Biochemist: A phenylalanine sits beside a tyrosine on a helix of our target, small ribosomal subunit protein uS7, and a 68-residue helical minibinder lies across the pair.

The target is: MSGQGTGFSLGEGVEVRPDKIRLFGKWSWVGVEVRDPSLKRYINLKPVWLPHTGGRHEKRRFGKAEVPIVERLMNKLMRPGRNGGKKHLAYNIVKTAFDIIYFETGENPIQVLVKAIENSAPREDTTKITYGGITYRVSVDVAPQRRVDQALKFIADGARQCAFNNPKPIEECLAEELILAARGDPRSYAIRQKEEIERIALSSR

The starting binder is: DDEDEMEDEFSEEDMRDMIVRASAYIYRLAQRLKNGKLSKEQAERILRKIERAAKLIVRLARKIIRRQ

This is the structural model for those sequences.
Amino acid sequence: MSGQGTGFSLGEGVEVRPDKIRLFGKWSWVGVEVRDPSLKRYINLKPVWLPHTGGRHEKRRFGKAEVPIVERLMNKLMRPGRNGGKKHLAYNIVKTAFDIIYFETGENPIQVLVKAIENSAPREDTTKITYGGITYRVSVDVAPQRRVDQALKFIADGARQCAFNNPKPIEECLAEELILAARGDPRSYAIRQKEEIERIALSSR
Amino acid sequence: DDEDEMEDEFSEEDMRDMIVRASAYIYRLAQRLKNGKLSKEQAERILRKIERAAKLIVRLARKIIRRQ
Repeated sequence: MSGQGTGFSLGEGVEVRPDKIRLFGKWSWVGVEVRDPSLKRYINLKPVWLPHTGGRHEKRRFGKAEVPIVERLMNKLMRPGRNGGKKHLAYNIVKTAFDIIYFETGENPIQVLVKAIENSAPREDTTKITYGGITYRVSVDVAPQRRVDQALKFIADGARQCAFNNPKPIEECLAEELILAARGDPRSYAIRQKEEIERIALSSR
Repeated sequence: DDEDEMEDEFSEEDMRDMIVRASAYIYRLAQRLKNGKLSKEQAERILRKIERAAKLIVRLARKIIRRQ
């Protein structure tokens, strides 16, 4: 980064500073915090205008941690086979849900999403171990990448369940799910799923 | 109020779009209030959502007028 060498010409190309990049043209990435240090590396908040990673043909292989967090939410809203090619639908759902979050809370929807993920991400789960033909349930810590992935799955599942056979559109359901989860409210499907998993893990210790 | 600081960064085009979108949201909420069989608690929640969105519209409209 340098301003040197730009003296005479006003022909410096337009550079978009990271603090000027706004999701959907509206939501600033500046000041968005991840409270849980263990999740910070796995919630990608690198500023982008649009949640798509752009052309995927050149960067087809990147980890989930490199995918913008909002794109990961969009991907969870899409179901294989039924929504394949419905990326514009998932985009509009998230875009509109973020507007609704702002209308109802006055908060930055990106920050609300981060809080919802942190609150919905189980820290412990169970796994099955077989020894001597007997299956045991034992508690295990959940890796941070899987914690984020599970939280996004629960949020998307909660929004879909809310919208099923309901005149409330899915974007309102998603906004409500995110707001409730960000507050840790057990009315959130995602919060209930997280609490149930952790309850079972505690009893299996 | 932190809401005012975020709104100061919106362009006029963004504020006009937000007014349109908030108005559409209020319309859908009002329709549900009019046509739905809602408990007292459910109706109160919808009314509070309408109030918040309407206050936002007023704030955005005032900011646009001040920039004229």

Structural biologist: The structures, and every verdict on whether binding rises, falls or holds, are computed rather than measured.

Biochemist: The first candidate is A22S/K49L. Binder A22 rests on that phenylalanine, target F103, and binder K49 forms a salt bridge with target E104. Is it predicted to gain or lose affinity?

Structural biologist: Likely to lose it. Both new side chains keep their neighbors, but leucine cannot pair with a charge, and serine puts a hydroxyl against an aromatic ring. Either could be responsible. The starting binder remains the working design.

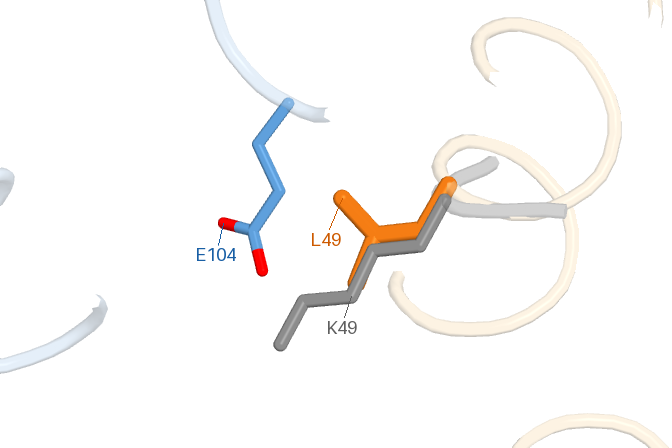
Binder K49L beside target E104, with the old side chain gray, the new one orange and the target's residues blue. Only one of the repeated predictions is pictured each time, with dashes for its possible hydrogen bonds; the text counts only contacts that most of the models share.

Biochemist: Does R21L/R52K push predicted affinity up or down? Binder R21 pairs with target D99 and lies on F103, near the target's positive K26 and K95. Binder R52 grazes target F103 and E104.

Structural biologist: Neither direction, the prediction suggests, so it isn't kept. L21 stays on target F103, and K52 meets target E104. Losing the salt bridge may be offset by relief from like charges, or by the lysine's contact.

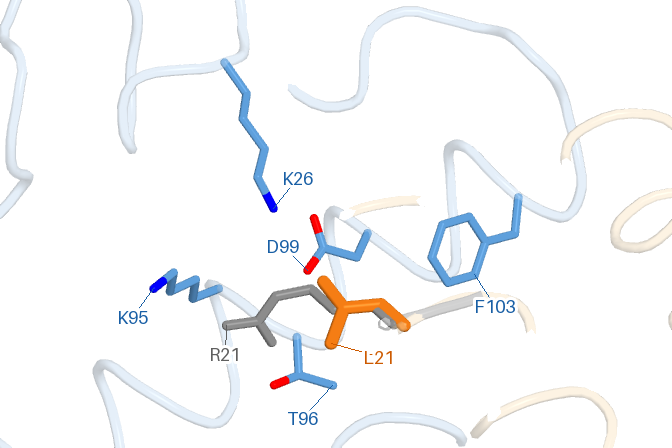
Binder R21L among target K26, K95, D99 and F103.

Biochemist: Is M6Y/R45Y predicted to bind better or worse than the working design? Binder M6 nestles against target W27, Y102 and N108, while binder R45 sits near another positive charge, target R187.

Structural biologist: About the same, as modelled, so nothing changes. Y6 touches the same residues, and Y45 only brushes target E176. Removing the repulsion brings no evident gain in this pairing.

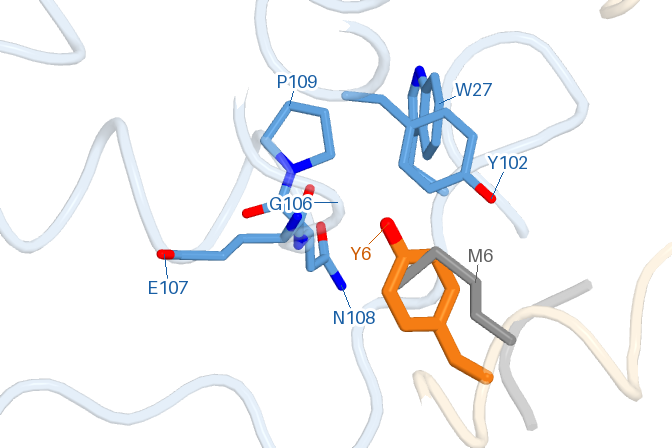
Binder M6Y beside target W27, Y102 and N108.

Biochemist: Assess R21Y alone, replacing the arginine that reaches target D99 and F103.

Structural biologist: It is expected to lose affinity. Tyrosine still contacts target F103, but the bridge to D99 goes, as does one between binder D17 and target K26. The ring apparently fails to repay those losses.

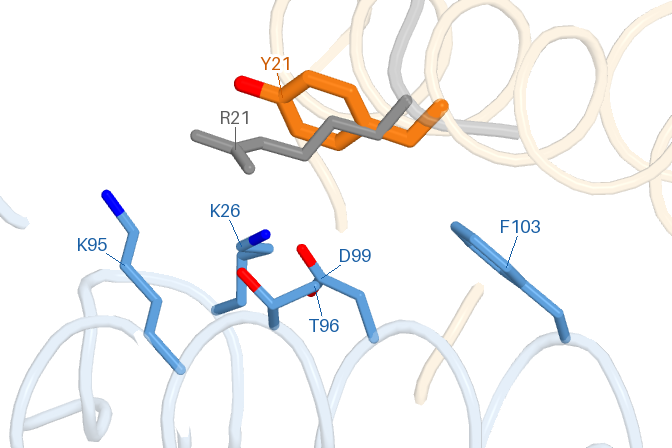
Binder R21Y with target K26, D99 and F103.

Biochemist: Up or down for R21W/R52L? It replaces that same bridging arginine, and the one skimming target F103 and E104.

Structural biologist: Down, by prediction. W21 lies against target T96 instead of D99 and F103. L52 meets target E104, while binder Y25 loses its packing there. The bulky indole may fit poorly, though its effect isn't isolated.

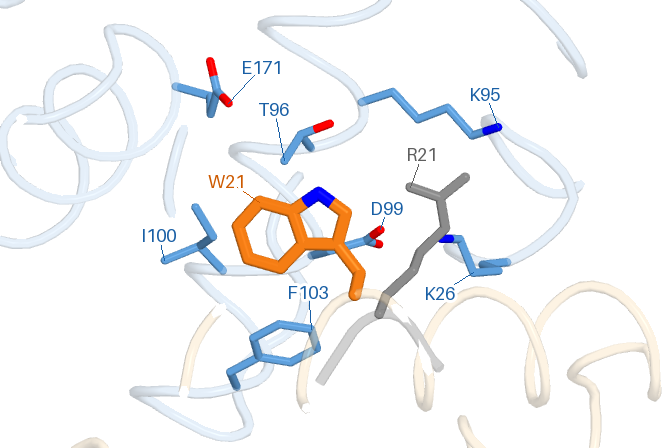
Binder R21W with target T96, D99 and F103.

Biochemist: Suppose I order R21H/R52V, changing the same neighbors of target D99, F103 and E104. Better or worse?

Structural biologist: Worse; predicted binding drops. H21 touches target F103 and V52 touches target E104. The missing bridge to D99 plausibly contributes, although R21L/R52K suggests that loss can be tolerated. Both arginines stay.

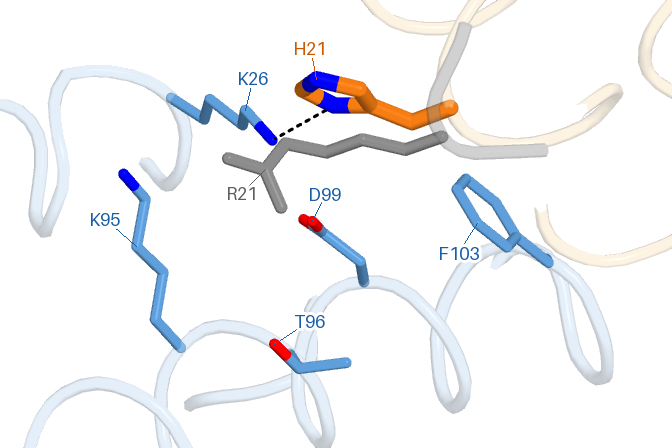
Binder R21H near target D99 and F103.

Biochemist: Is M6I expected to gain or lose affinity? That methionine, in the binder's first helix, contacts target W27, Y102 and N108.

Structural biologist: Likely to gain. I6 keeps target W27 and Y102, and binder E3 gains a backbone hydrogen bond to Y102, though binder F10 leaves that ring. A branched, less flexible side chain may seat the helix better. This becomes the working design.

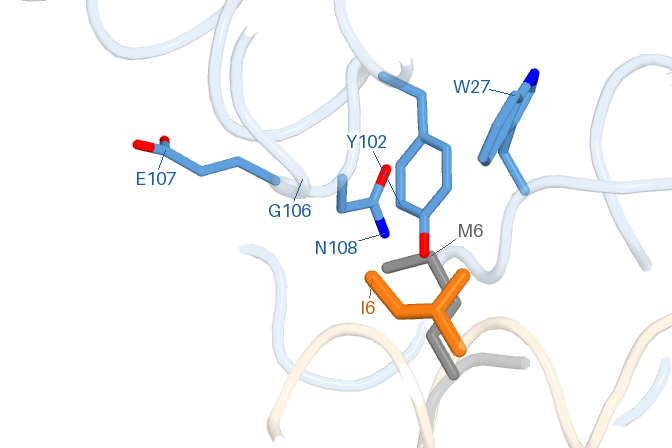
Binder M6I beside target W27, Y102 and N108.

Biochemist: I'd welcome your opinion on E3A/E9A. Besides that backbone bond, binder E3 touches target G106, while binder E9 hardly reaches target R22. Up or down?

Structural biologist: Up, in the prediction, and both are carried forward. A3 preserves the backbone bond, A9 remains marginal, and binder I6 picks up target N108. The contacts explain little. Alanine may steady this very acidic helix by favoring helical structure and easing internal repulsion.

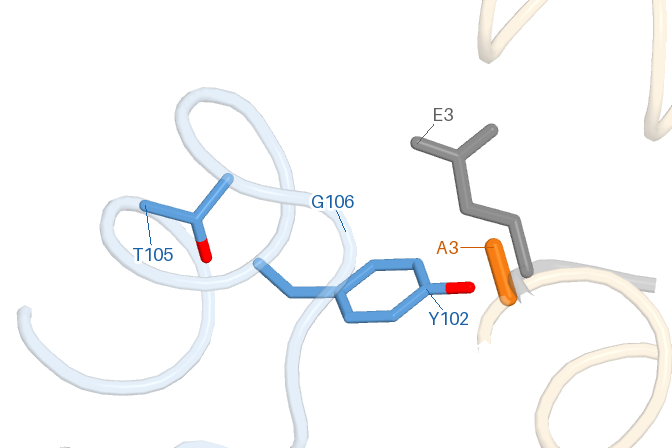
Binder E3A near target Y102, T105 and G106.

Biochemist: Is E7F/A9Y expected to bind better or worse? Binder E7 leans on target Y102 and hydrogen-bonds to it, and binder A9 is at the fringe of target R22.

Structural biologist: Neither; computed binding is about the same, and the pair isn't adopted. F7 contacts target W27, Y102 and N108, while Y9 meets target R22 and bonds to the backbone of S28. But binder I6 loses W27 and Y102, so the candidate seems to trade old contacts for new.

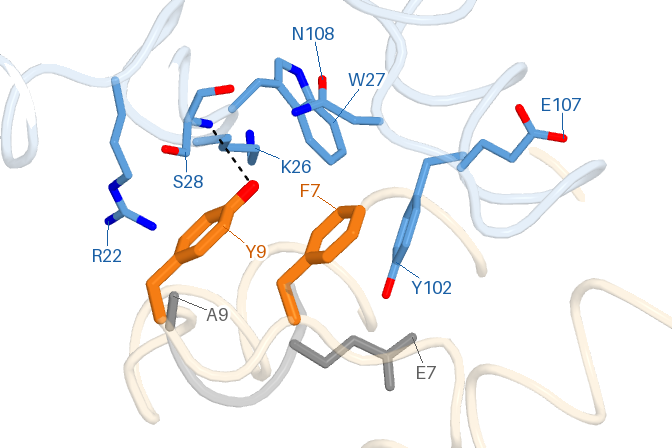
Binder E7F/A9Y with target R22, W27, S28, Y102 and N108.

Biochemist: Assess E7D/M18T. Binder E7 has that bond to target Y102, and M18, in the binder's second helix, lies against target K26 and F103.

Structural biologist: It is predicted to lose affinity. D7 hydrogen-bonds to target Y102 and T18 to target K26, but their packing is gone, along with binder A3's backbone bond. The shorter, polar side chains probably cover the aromatic surface less well.

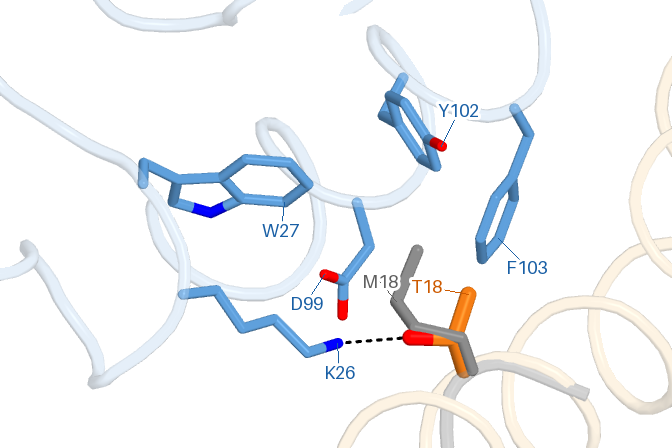
Binder M18T among target K26, W27, Y102 and F103.

Biochemist: Which way does Y25L/R32I push modelled affinity? Binder Y25 contacts target I100, F103, E104 and E172, hydrogen-bonding to E104. Binder R32 pairs with target E172, close to K168.

Structural biologist: Down, as computed. L25 retains only target F103 and E172, and I32 finds no lasting partner. Giving up polar bonds to the target's glutamates is a plausible cause, but either substitution could carry the cost.

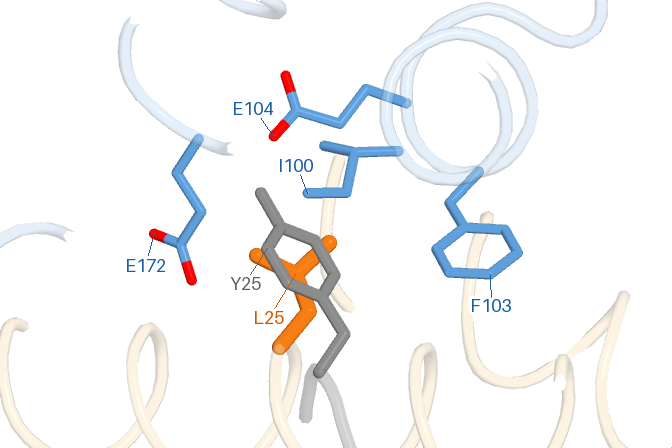
Binder Y25L with target I100, F103, E104 and E172.

Biochemist: Would I6M/L29H be a better or worse one to order? Binder I6 touches target W27, Y102 and N108, and binder L29 just grazes target E172.

Structural biologist: Worse; expected binding falls. M6 misses target Y102, H29 stays peripheral, and binder Y25 loses target E172. That fits the earlier preference for isoleucine, although the histidine may contribute.

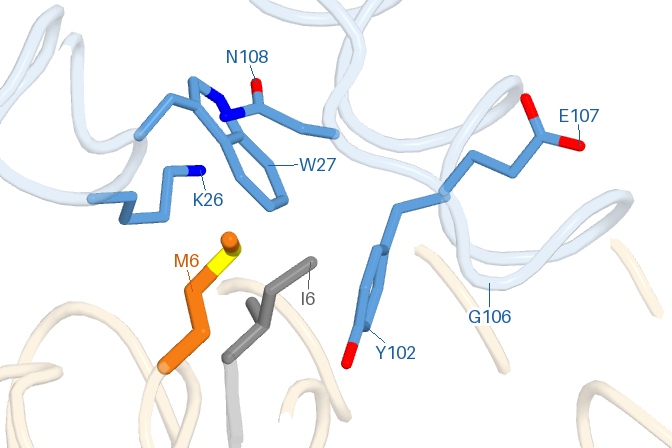
Binder I6M beside target W27, Y102 and N108.

Biochemist: Gain or loss for Y25V/R59M? Binder Y25 spans target I100, F103, E104 and E172, whereas R59, in the binder's third helix, only brushes target Y102.

Structural biologist: A large predicted loss. The binder can't be placed reliably on the target, so there are no new contacts to read. Valine is short and a poor helix former, making the lost tyrosine my suspect, though R59M came with it.

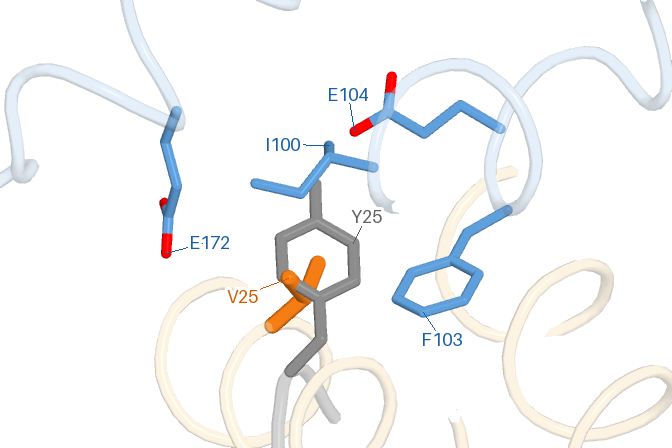
Binder Y25V with target I100, F103, E104 and E172.

Biochemist: Does D14E/A22V move computed affinity up or down? Binder D14 scarcely reaches target G25, and binder A22 sits on target F103.

Structural biologist: Up, by prediction, and both join the working design. E14 forms a salt bridge with target R22, V22 stays on target F103, and binder M18 shifts from target K26 and F103 to Y102. Glutamate's longer reach and valine's larger nonpolar surface could each help.

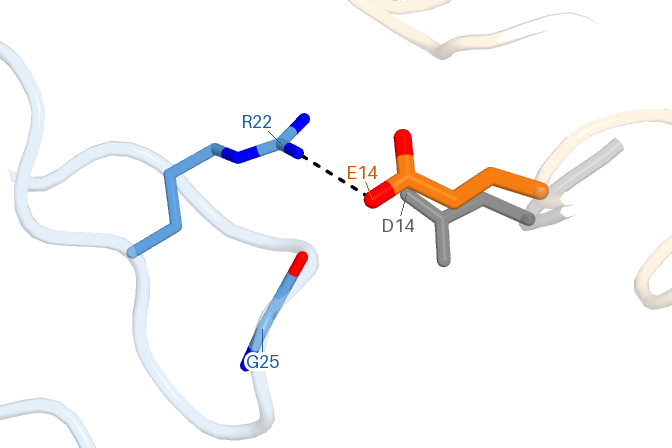
Binder D14E near target R22 and G25.

Biochemist: Is F10W/K34R better or worse than that? F10, in a binder loop, rests against target K26 and W27, and binder K34 has no consistent contact.

Structural biologist: Neither; modelled binding holds, so it isn't kept. W10 touches target W27 and Y102 and hydrogen-bonds to the backbone of K26, while R34 stays unengaged. The contacts don't explain why the added bond yields no gain.

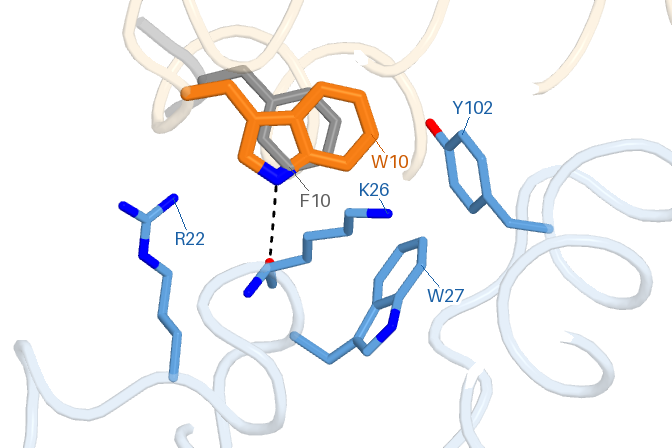
Binder F10W with target K26, W27 and Y102.

Biochemist: Which design comes out best overall?

Structural biologist: The one carrying E3A/M6I/E9A/D14E/A22V. It is predicted to bind far better than the start, with a confidently modelled interface.

Its sequence is: DDADEIEDAFSEEEMRDMIVRVSAYIYRLAQRLKNGKLSKEQAERILRKIERAAKLIVRLARKIIRRQ

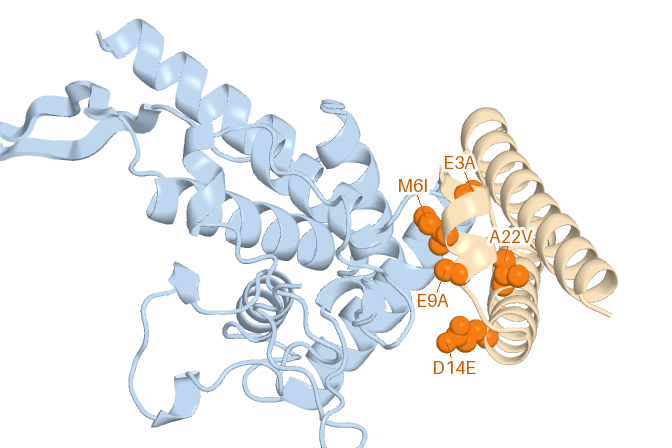
The final complex, with the target pale blue, the binder pale orange and side chains that differ from the start as orange spheres.

Biochemist: So what does this target want from a binder?

Structural biologist: The predictions favor nonpolar cover for target W27, Y102 and F103, supplied by binder I6, F10, M18, V22 and L56. Isoleucine at position 6 is the only gain traced to a single substitution. Around that patch, they favor binder Y25 reaching across target F103 to bond with E104, and binder E7 bonding to target Y102. Complementary charges line the edge, with binder E14 facing target R22, binder R21 facing D99, binder K49 facing E104, and binder R28 and R32 facing E172. Alanines at binder positions 3 and 9 are together preferred to glutamates.

They disfavor rings at binder position 21. Judging from paired substitutions, they also disfavor small polar residues at 18 or 22 and smaller aliphatic ones at 25. Candidates with added aromatic bulk in the first helix or the following loop only break even, so a new contact is no guarantee of stronger predicted binding.